Substitutions in a nanobody against a Bacillales DNA-binding protein

The target is a DNA-binding protein from Bacillales, or possibly one domain of it: MYPLGSENNPIMIKVRTRAQAEKIATICNEYDFYYIISLELNEDLTDLKKAIKGRTRPIDIYDTCACNSGKKYKFCCVNKEIELNI

The starting binder is a 123-residue nanobody: EVQLVESGGGVVQPGGSLRLSCAASGFSVSTYYLYWYRQAAGIERELIASIKIDGTTDYVDSVKGRFTISRDNSENTMYLQMNSLRAEDTGLYYCAATPSNVYSVDRRMELYWGQGTLVTVSS

Structure prediction before any mutation:
């Protein structure tokens, strides 16, 4: 099974406007994700958020969190939803 | 050359009806994804209705049950029937069309627009 965002498993994304699609494509390019974005009334960013979290999650969830809270990742960001300003 | 021309906008009282038309040239309405967007003053355009190539329709919740998107292949025209109009429906209405509703790493979406038709709902 290929990783999400790889060439053989592109991230499937639904947005409502072309401007949103361009913003999402920019985000995906920064992470080197492969993606397919469609114009749909029902927005769906779920898989993109999972893929971003997978890239930023530390190997050991007890490592210090990168958010500068001073807390371990498990007690700070492990359940934090990724926010995308689109 | 692909062109879209909207018509049918106007001034109407709350509870009234309007039918917008989007006449297409340079392509067949049966082979493109078709959309209606609207734009209120100071707000970005919002997608409100769609009809896919296979004829499947969809609507944003705020217009569901009041608006009907349709197309007529013989007239090469898309329509938006707007019933039970409200003040919040006031805005500039655009039709849009694309042969492919997908944007990917190596393909950009071609989205064609009309010039817009103004709908004003006021008492």
């Amino acid at each position: 099974m290929y990783p999400l965002g790889s060439e053989n498993n592109p991230i499937m994304i639904k947005v409502r406007t072309r401007a949103q699609a361009e913003k999402i494509a920019t985000i995906c390019n920064e992470y080197d994700f492969y993606y397919i974005i469609s114009l749909e009334l029902n927005e769906d960013l779920t898989d993109l958020k999972k893929a971003i979290k997978g890239r930023t999650r530390p190997i050991d969830i007890y490592d210090t969190c990168a958010c500068n809270s001073g807390k371990k990742y498990k007690f700070c960001c492990v359940n934090k939803e990724i926010e995308l300003n689109i | 050359e692909v062109q879209l021309v909207e018509s049918g906008g106007g001034v109407v009282q709350p509870g009234g009806s309007l039918r917008l038309s989007c006449a297409a040239s340079g392509f067949s309405v049966s082979t493109y994804y078709l959309y209606w967007y609207r734009q209120a003053a100071g707000i970005e355009r919002e997608l409100i209705a769609s009809i896919k190539i296979d004829g499947t329709t969809d609507y944003v919740d705020s217009v569901k049950g009041r608006f009907t998107i349709s197309r007529d292949n013989s007239e090469n025209t898309m329509y938006l029937q707007m019933n039970s109009l409200r003040a919040e429906d006031t805005g500039l209405y655009y039709c849009a069309a694309t042969p492919s509703n997908v944007y990917s790493v190596d393909r950009r979406m071609e989205l064609y627009w009309g010039q817009g038709t103004l709908v004003t709902v006021s008492s």

The site centres on a target strand, Y35 to E40, which includes the hydrophobic I36, I37 and L39. Around it lie the target's helical R18, A21, E22 and A25 and its loop residues R16, T17, D32 to Y34, L41 and N42. Numbering is sequential along each chain and follows no antibody scheme. All structures and binding outcomes here are computed, and none is measured.

The first variant, N101I/V102L/Y103I, changes the CDR3 loop of the starting design, which has no reliable pose from which to read contacts. It is predicted to impair binding. The more aliphatic loop finds no settled pose either, so contacts cannot explain the decline, and the starting sequence remains the working design.

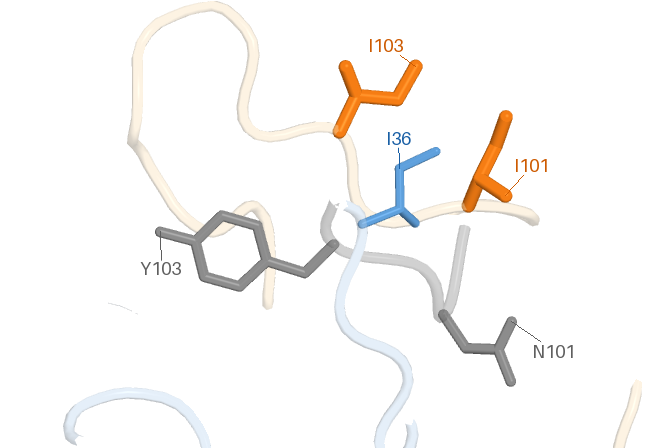
Y103I and N101I near target I36, with the old binder laid onto the new pose, old side chains gray, new ones orange and target residues blue. Throughout, dashed lines are the polar contacts of just the one model drawn; the text follows the consensus of the predictions, so the two can differ.

Y103F/V105R alters the same unplaced loop. Computed binding goes up, and this becomes the working design. A pose now emerges in which binder F103 packs against target I37 and pairs with it through a backbone hydrogen bond. Binder R105 forms a salt bridge with target D32, hydrogen-bonds to the backbone of D32 and F33, and lies against target Y34 and Y35. Strand pairing beside a charged anchor plausibly fixes the loop, although neither substitution can be credited alone.

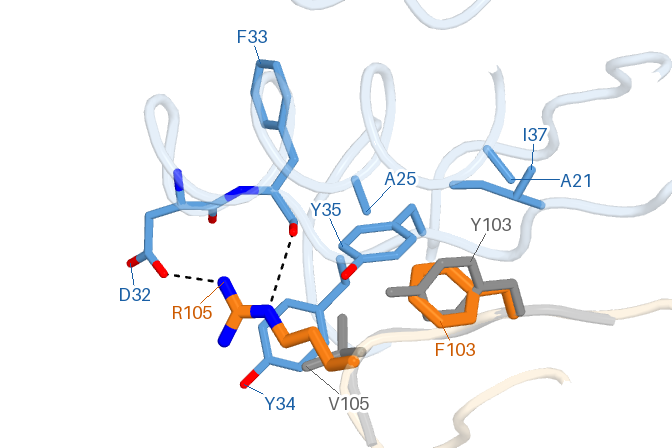
Y103F and V105R with target A21, A25, D32 to Y35 and I37.

Y35I replaces the binder's CDR1 tyrosine, which rests on target L39 and hydrogen-bonds to its backbone. The substitution is predicted to be strongly deleterious. No dependable pose remains, perhaps because isoleucine has neither the reach nor the hydroxyl of tyrosine.

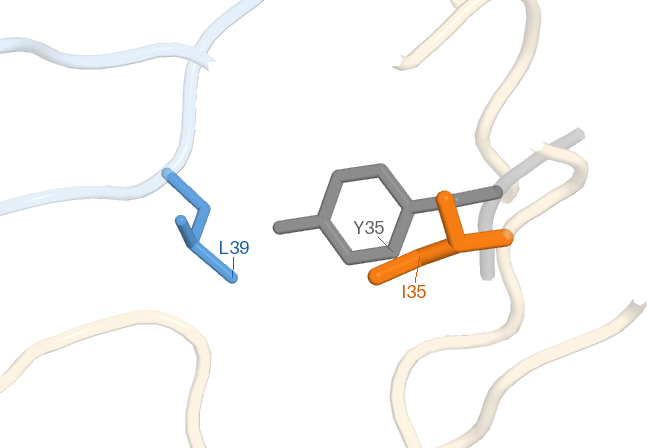
Binder Y35I beside target L39.

S50F/R105H changes a CDR2 serine that grazes target L41, along with the arginine paired with target D32. This variant scores far below the working design. Its placement is uncertain. Histidine, shorter and mostly uncharged, probably cannot keep the salt bridge, though the added bulk at position 50 may also matter.

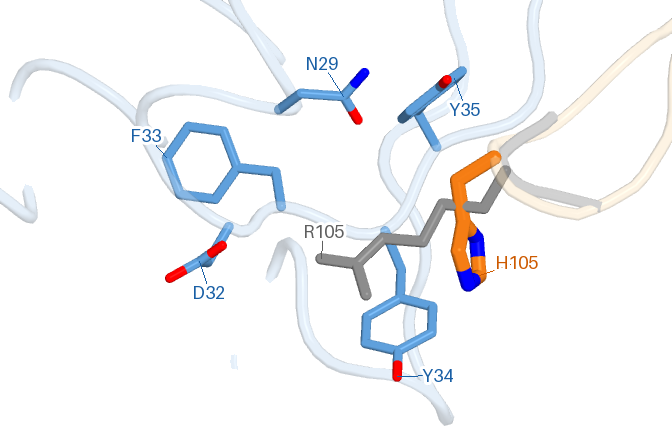
R105H with target N29 and D32 to Y35.

In S28T/Y59V/V102I, the original S28 has no lasting contact, Y59 brushes target L41, and V102 sits against target I36 and S38. The set is predicted to improve binding, and all three substitutions enter the working design. The new residues keep the same contacts, while binder M109 gains packing against target R18. A larger aliphatic group at 102 may suit the hydrophobic strand, but its contribution is not isolated.

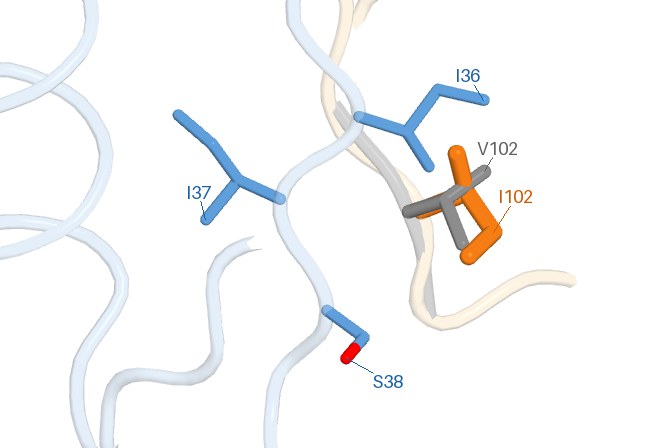
V102I against target I36, I37 and S38.

S104I/R108P replaces a serine in slight contact with target Y35 and an arginine with no steady partner. Computed binding goes down. Binder I104 reaches target I36 and R105 gains a hydrogen bond to target N29, but I102 leaves target S38, and R105 loses its hold on target Y34 and the D32 backbone. Proline and a branched side chain may constrain CDR3 into a poorer shape.

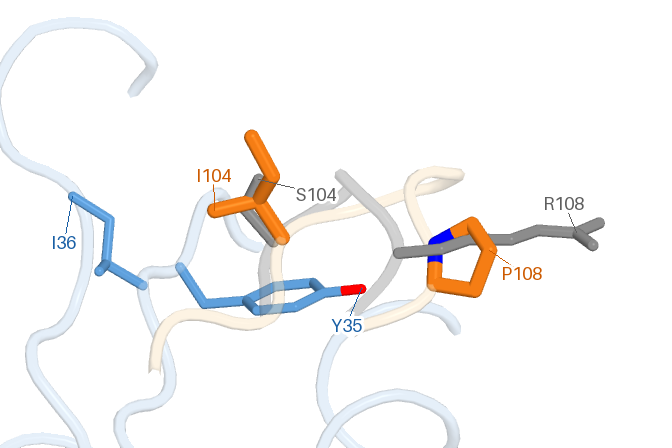
S104I and R108P with target Y35 and I36.

Of the residues changed in T31D/D106G/M109L, only M109 steadily touches the target, at R18 and L39. The combination is predicted to be about neutral and is not kept. Leucine meets the same partners, which suggests that it can stand in for methionine, while binder R105 loses its bond to the target D32 backbone.

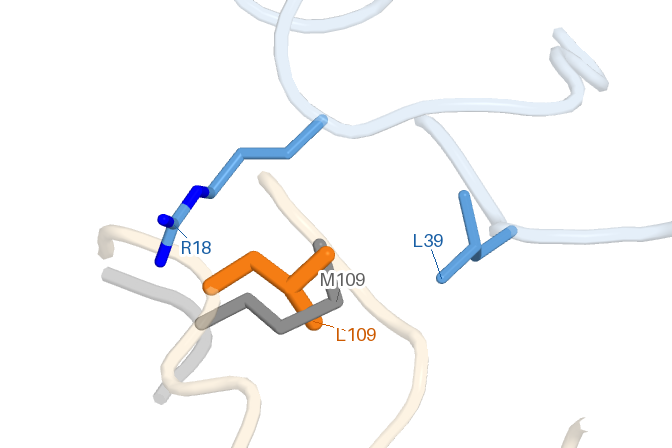
M109L with target R18 and L39.

F103D/R105I exchanges the phenylalanine on target I37 and the arginine at target D32. It is predicted to be very harmful. The binder no longer docks reliably, plausibly because a charge now faces a hydrophobic surface while an uncharged residue faces the acid.

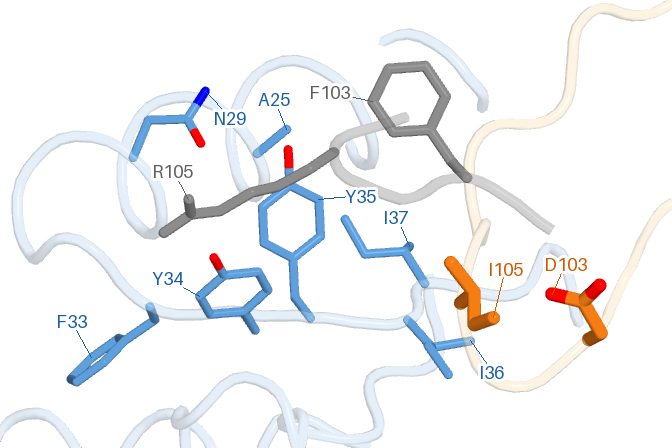
R105I and F103D laid onto the earlier design's pose, near target A25, N29 and F33 to I37.

Y33N shortens a CDR1 residue that makes no persistent target contact. The variant scores below the working design. Binder N101 gains a hydrogen bond to target E40, but binder Y35 loses its bond to target L39, and M109 leaves target R18. Since N33 makes no steady contact either, the tyrosine may act indirectly by supporting its neighbours.

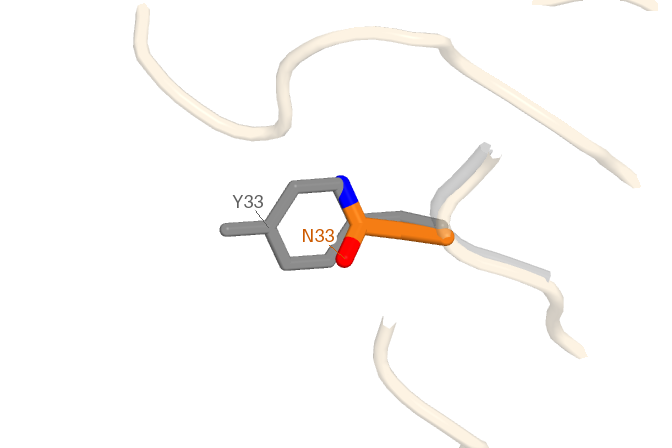
Binder Y33N, with no target residue close enough to be drawn.

M109Y puts a ring in place of the methionine lying against target R18 and L39. This is predicted to impair binding. Tyrosine only skims those residues, and binder Y35 loses its packing on target L39. Together with the leucine variant, this suggests that an aliphatic chain fits here better than a rigid ring.

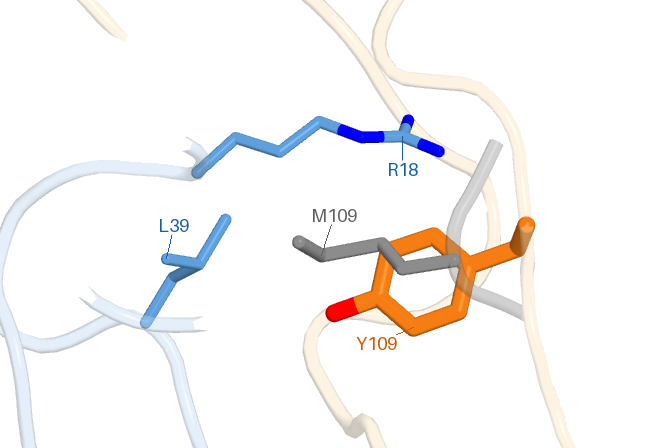
M109Y beside target R18 and L39.

N101S/R105K changes the asparagine that hydrogen-bonds to the backbone of target L39 and the arginine that engages target D32 to Y35. Computed binding drops sharply, and no trustworthy pose is found. Lysine keeps the charge but lacks arginine's flat, hydrogen-bonding guanidinium group, which may be the cause, although serine could share the blame.

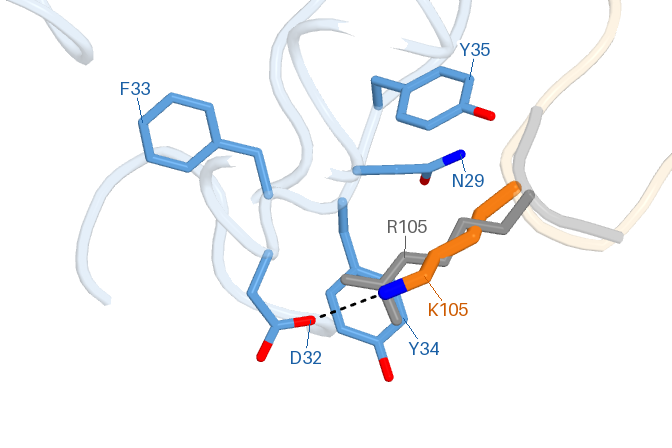
R105K near target N29 and D32 to Y35.

Y35F/S50F/F103W alters binder residues that meet target L39, L41 (lightly) and I37, respectively. It is predicted to be highly deleterious. The pose is unresolved, and the missing hydroxyl at 35 cannot be separated from possible crowding at 50 or 103.

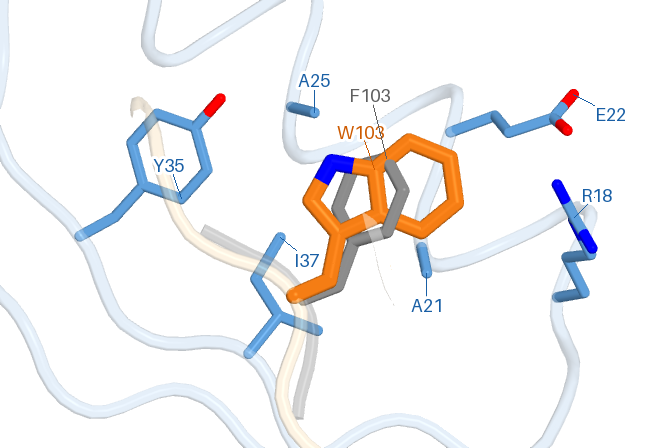
F103W among target R18, A21, E22, A25, Y35 and I37.

Y35K places lysine where the binder's tyrosine packs against and bonds to target L39. The variant scores far below the working design and lacks a settled pose. Lysine can donate hydrogen bonds, but its flexible, charged chain is probably a poor replacement for a ring beside leucine.

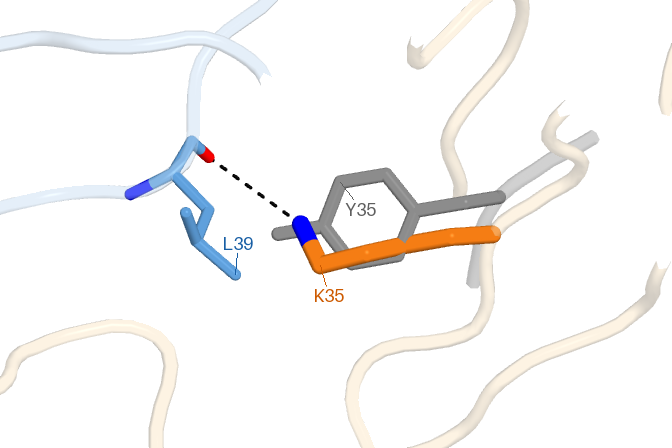
Binder Y35K next to target L39.

D58W/V59W enlarges neighbouring CDR2 residues, of which D58 rests against target L41 and V59 only grazes it. Computed binding falls steeply. The binder cannot be placed with confidence, perhaps because adjacent tryptophans overfill this edge of the interface.

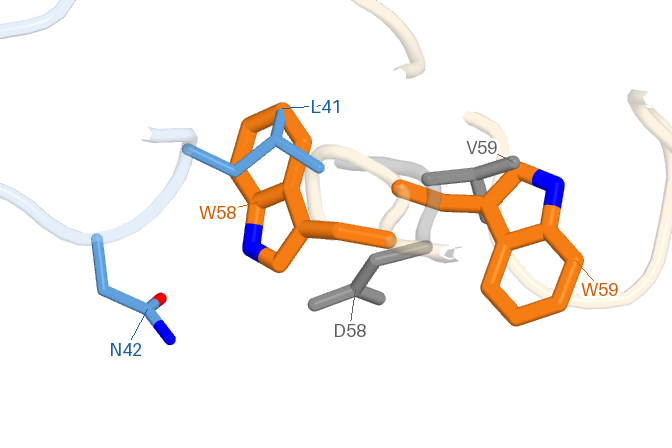
D58W and V59W laid onto the earlier design's pose, near target L41 and N42.

N101F replaces the asparagine bonded to the backbone of target L39. It is predicted to improve binding greatly and joins the working design. Position 101 gives up its hydrogen bonding to L39 and packs against target I36. Binder I102 moves from target I36 and S38 to pack against L39 and pair with the backbone of I37. Elsewhere, binder L47 gains contact with target E40, and R105 loses its bond to target F33. The likely benefit is that the ring covers a hydrophobic residue while CDR3 settles into better pairing with the strand.

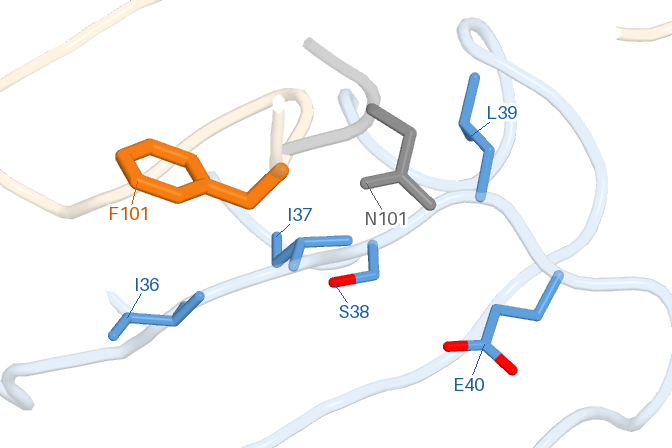
N101F along target I36 to E40.

R105Y removes the arginine that now bridges to target D32, bonds to the backbone at target D32 and Y35, and lies against target Y34 and Y35. The change is predicted to be severely harmful. No credible pose survives this single substitution, suggesting that aromatic packing cannot replace arginine's charge and hydrogen bonding.

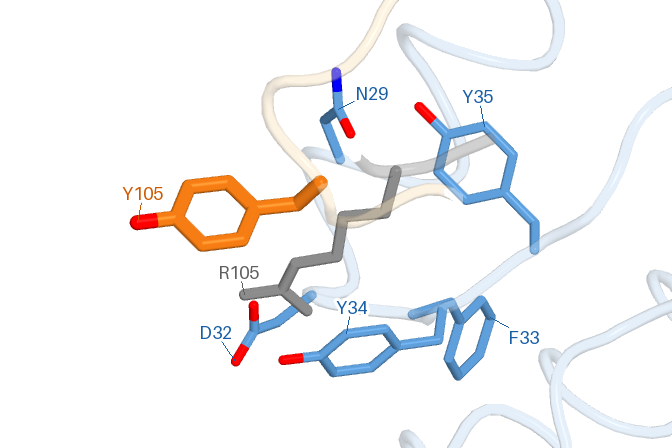
R105Y with target N29 and D32 to Y35.

In D58K/S104M/L111Y, the original D58 touches target L41 and hydrogen-bonds to N42, S104 meets target I36, and L111 packs against target R18 and L39. Computed binding goes far down. With no reliable pose, the charge reversal at 58 and the extra bulk in CDR3 both remain possible causes.

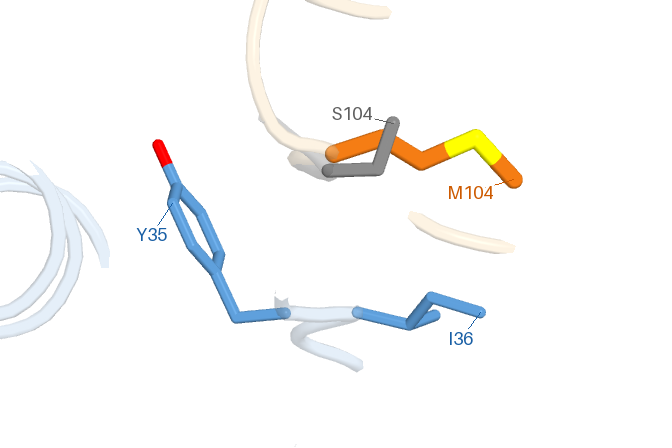
S104M beside target Y35 and I36.

Y35W enlarges the binder ring that contacts the side chain and backbone of target L39. It is predicted to impair binding severely, leaving the pose undefined. Given the isoleucine and lysine results, the position seems to need tyrosine's particular combination of size and hydroxyl placement.

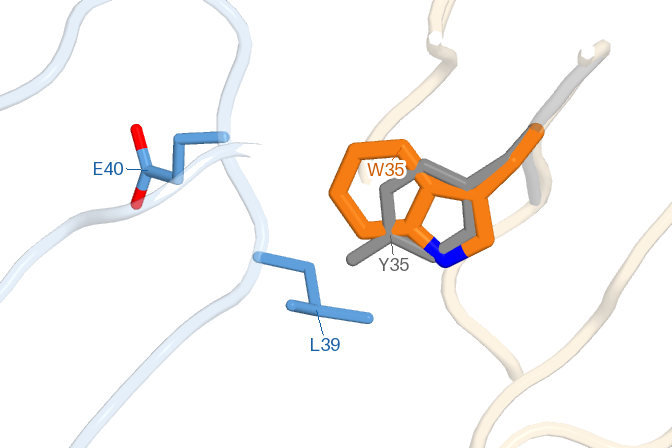
Binder Y35W laid onto the earlier design's pose, near target L39 and E40.

F101W/R105N changes the phenylalanine on target I36 and the arginine at target D32. The variant scores far below the working design. Binder W101 lies against target S38 and E40 and pairs with the L39 backbone, while I102 loses its packing on target I37. Binder N105 bonds to the backbone of target F33 and Y35 and still packs against Y34 and Y35, but makes no salt bridge. The lost bridge and hydrophobic packing probably outweigh any relief from binder R108 moving away from the like-charged target R18.

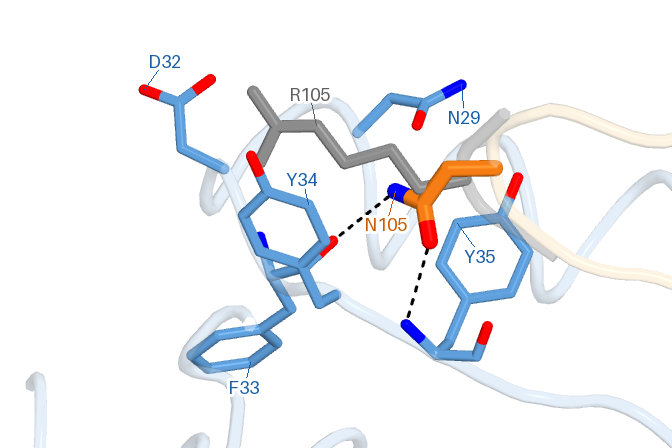
R105N near target N29 and D32 to Y35.

The best design overall carries S28T/Y59V/N101F/V102I/Y103F/V105R. It is predicted to bind far better than the start, with moderate confidence in the modelled interface. Its sequence is: EVQLVESGGGVVQPGGSLRLSCAASGFTVSTYYLYWYRQAAGIERELIASIKIDGTTDVVDSVKGRFTISRDNSENTMYLQMNSLRAEDTGLYYCAATPSFIFSRDRRMELYWGQGTLVTVSS

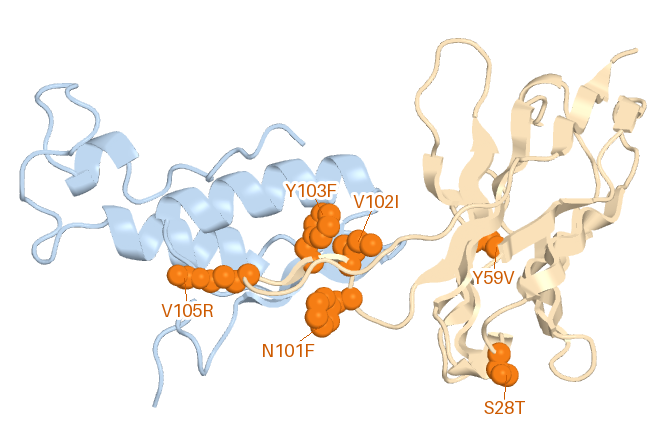
The whole final complex, with the target pale blue, the binder pale orange and side chains that differ from the start as orange spheres.

The predictions favor a CDR3 that pairs with the backbone of target I37 through positions 102 and 103 and covers the surrounding hydrophobic surface. Phenylalanine at 101, against target I36, is the only gain traced to a single substitution. Binder I102 packs along the strand, and F103 also reaches the target helix at R18, A21 and E22. Arginine is favored at 105, opposite target D32, and tyrosine at binder position 35, against target L39, since every variant replacing either has far lower computed binding.

Around this core, the predictions support keeping binder Y33, methionine or leucine at 109 and, less certainly, D58 and L111. Binder Y37, L47 and K52, the last in a salt bridge with target E40, add contacts whose importance is untested. The predictions disfavor tyrosine at 109 and, on the evidence of combined substitutions only, an acid at 103, proline at 108 and bulky rings at 50, 58 and 59.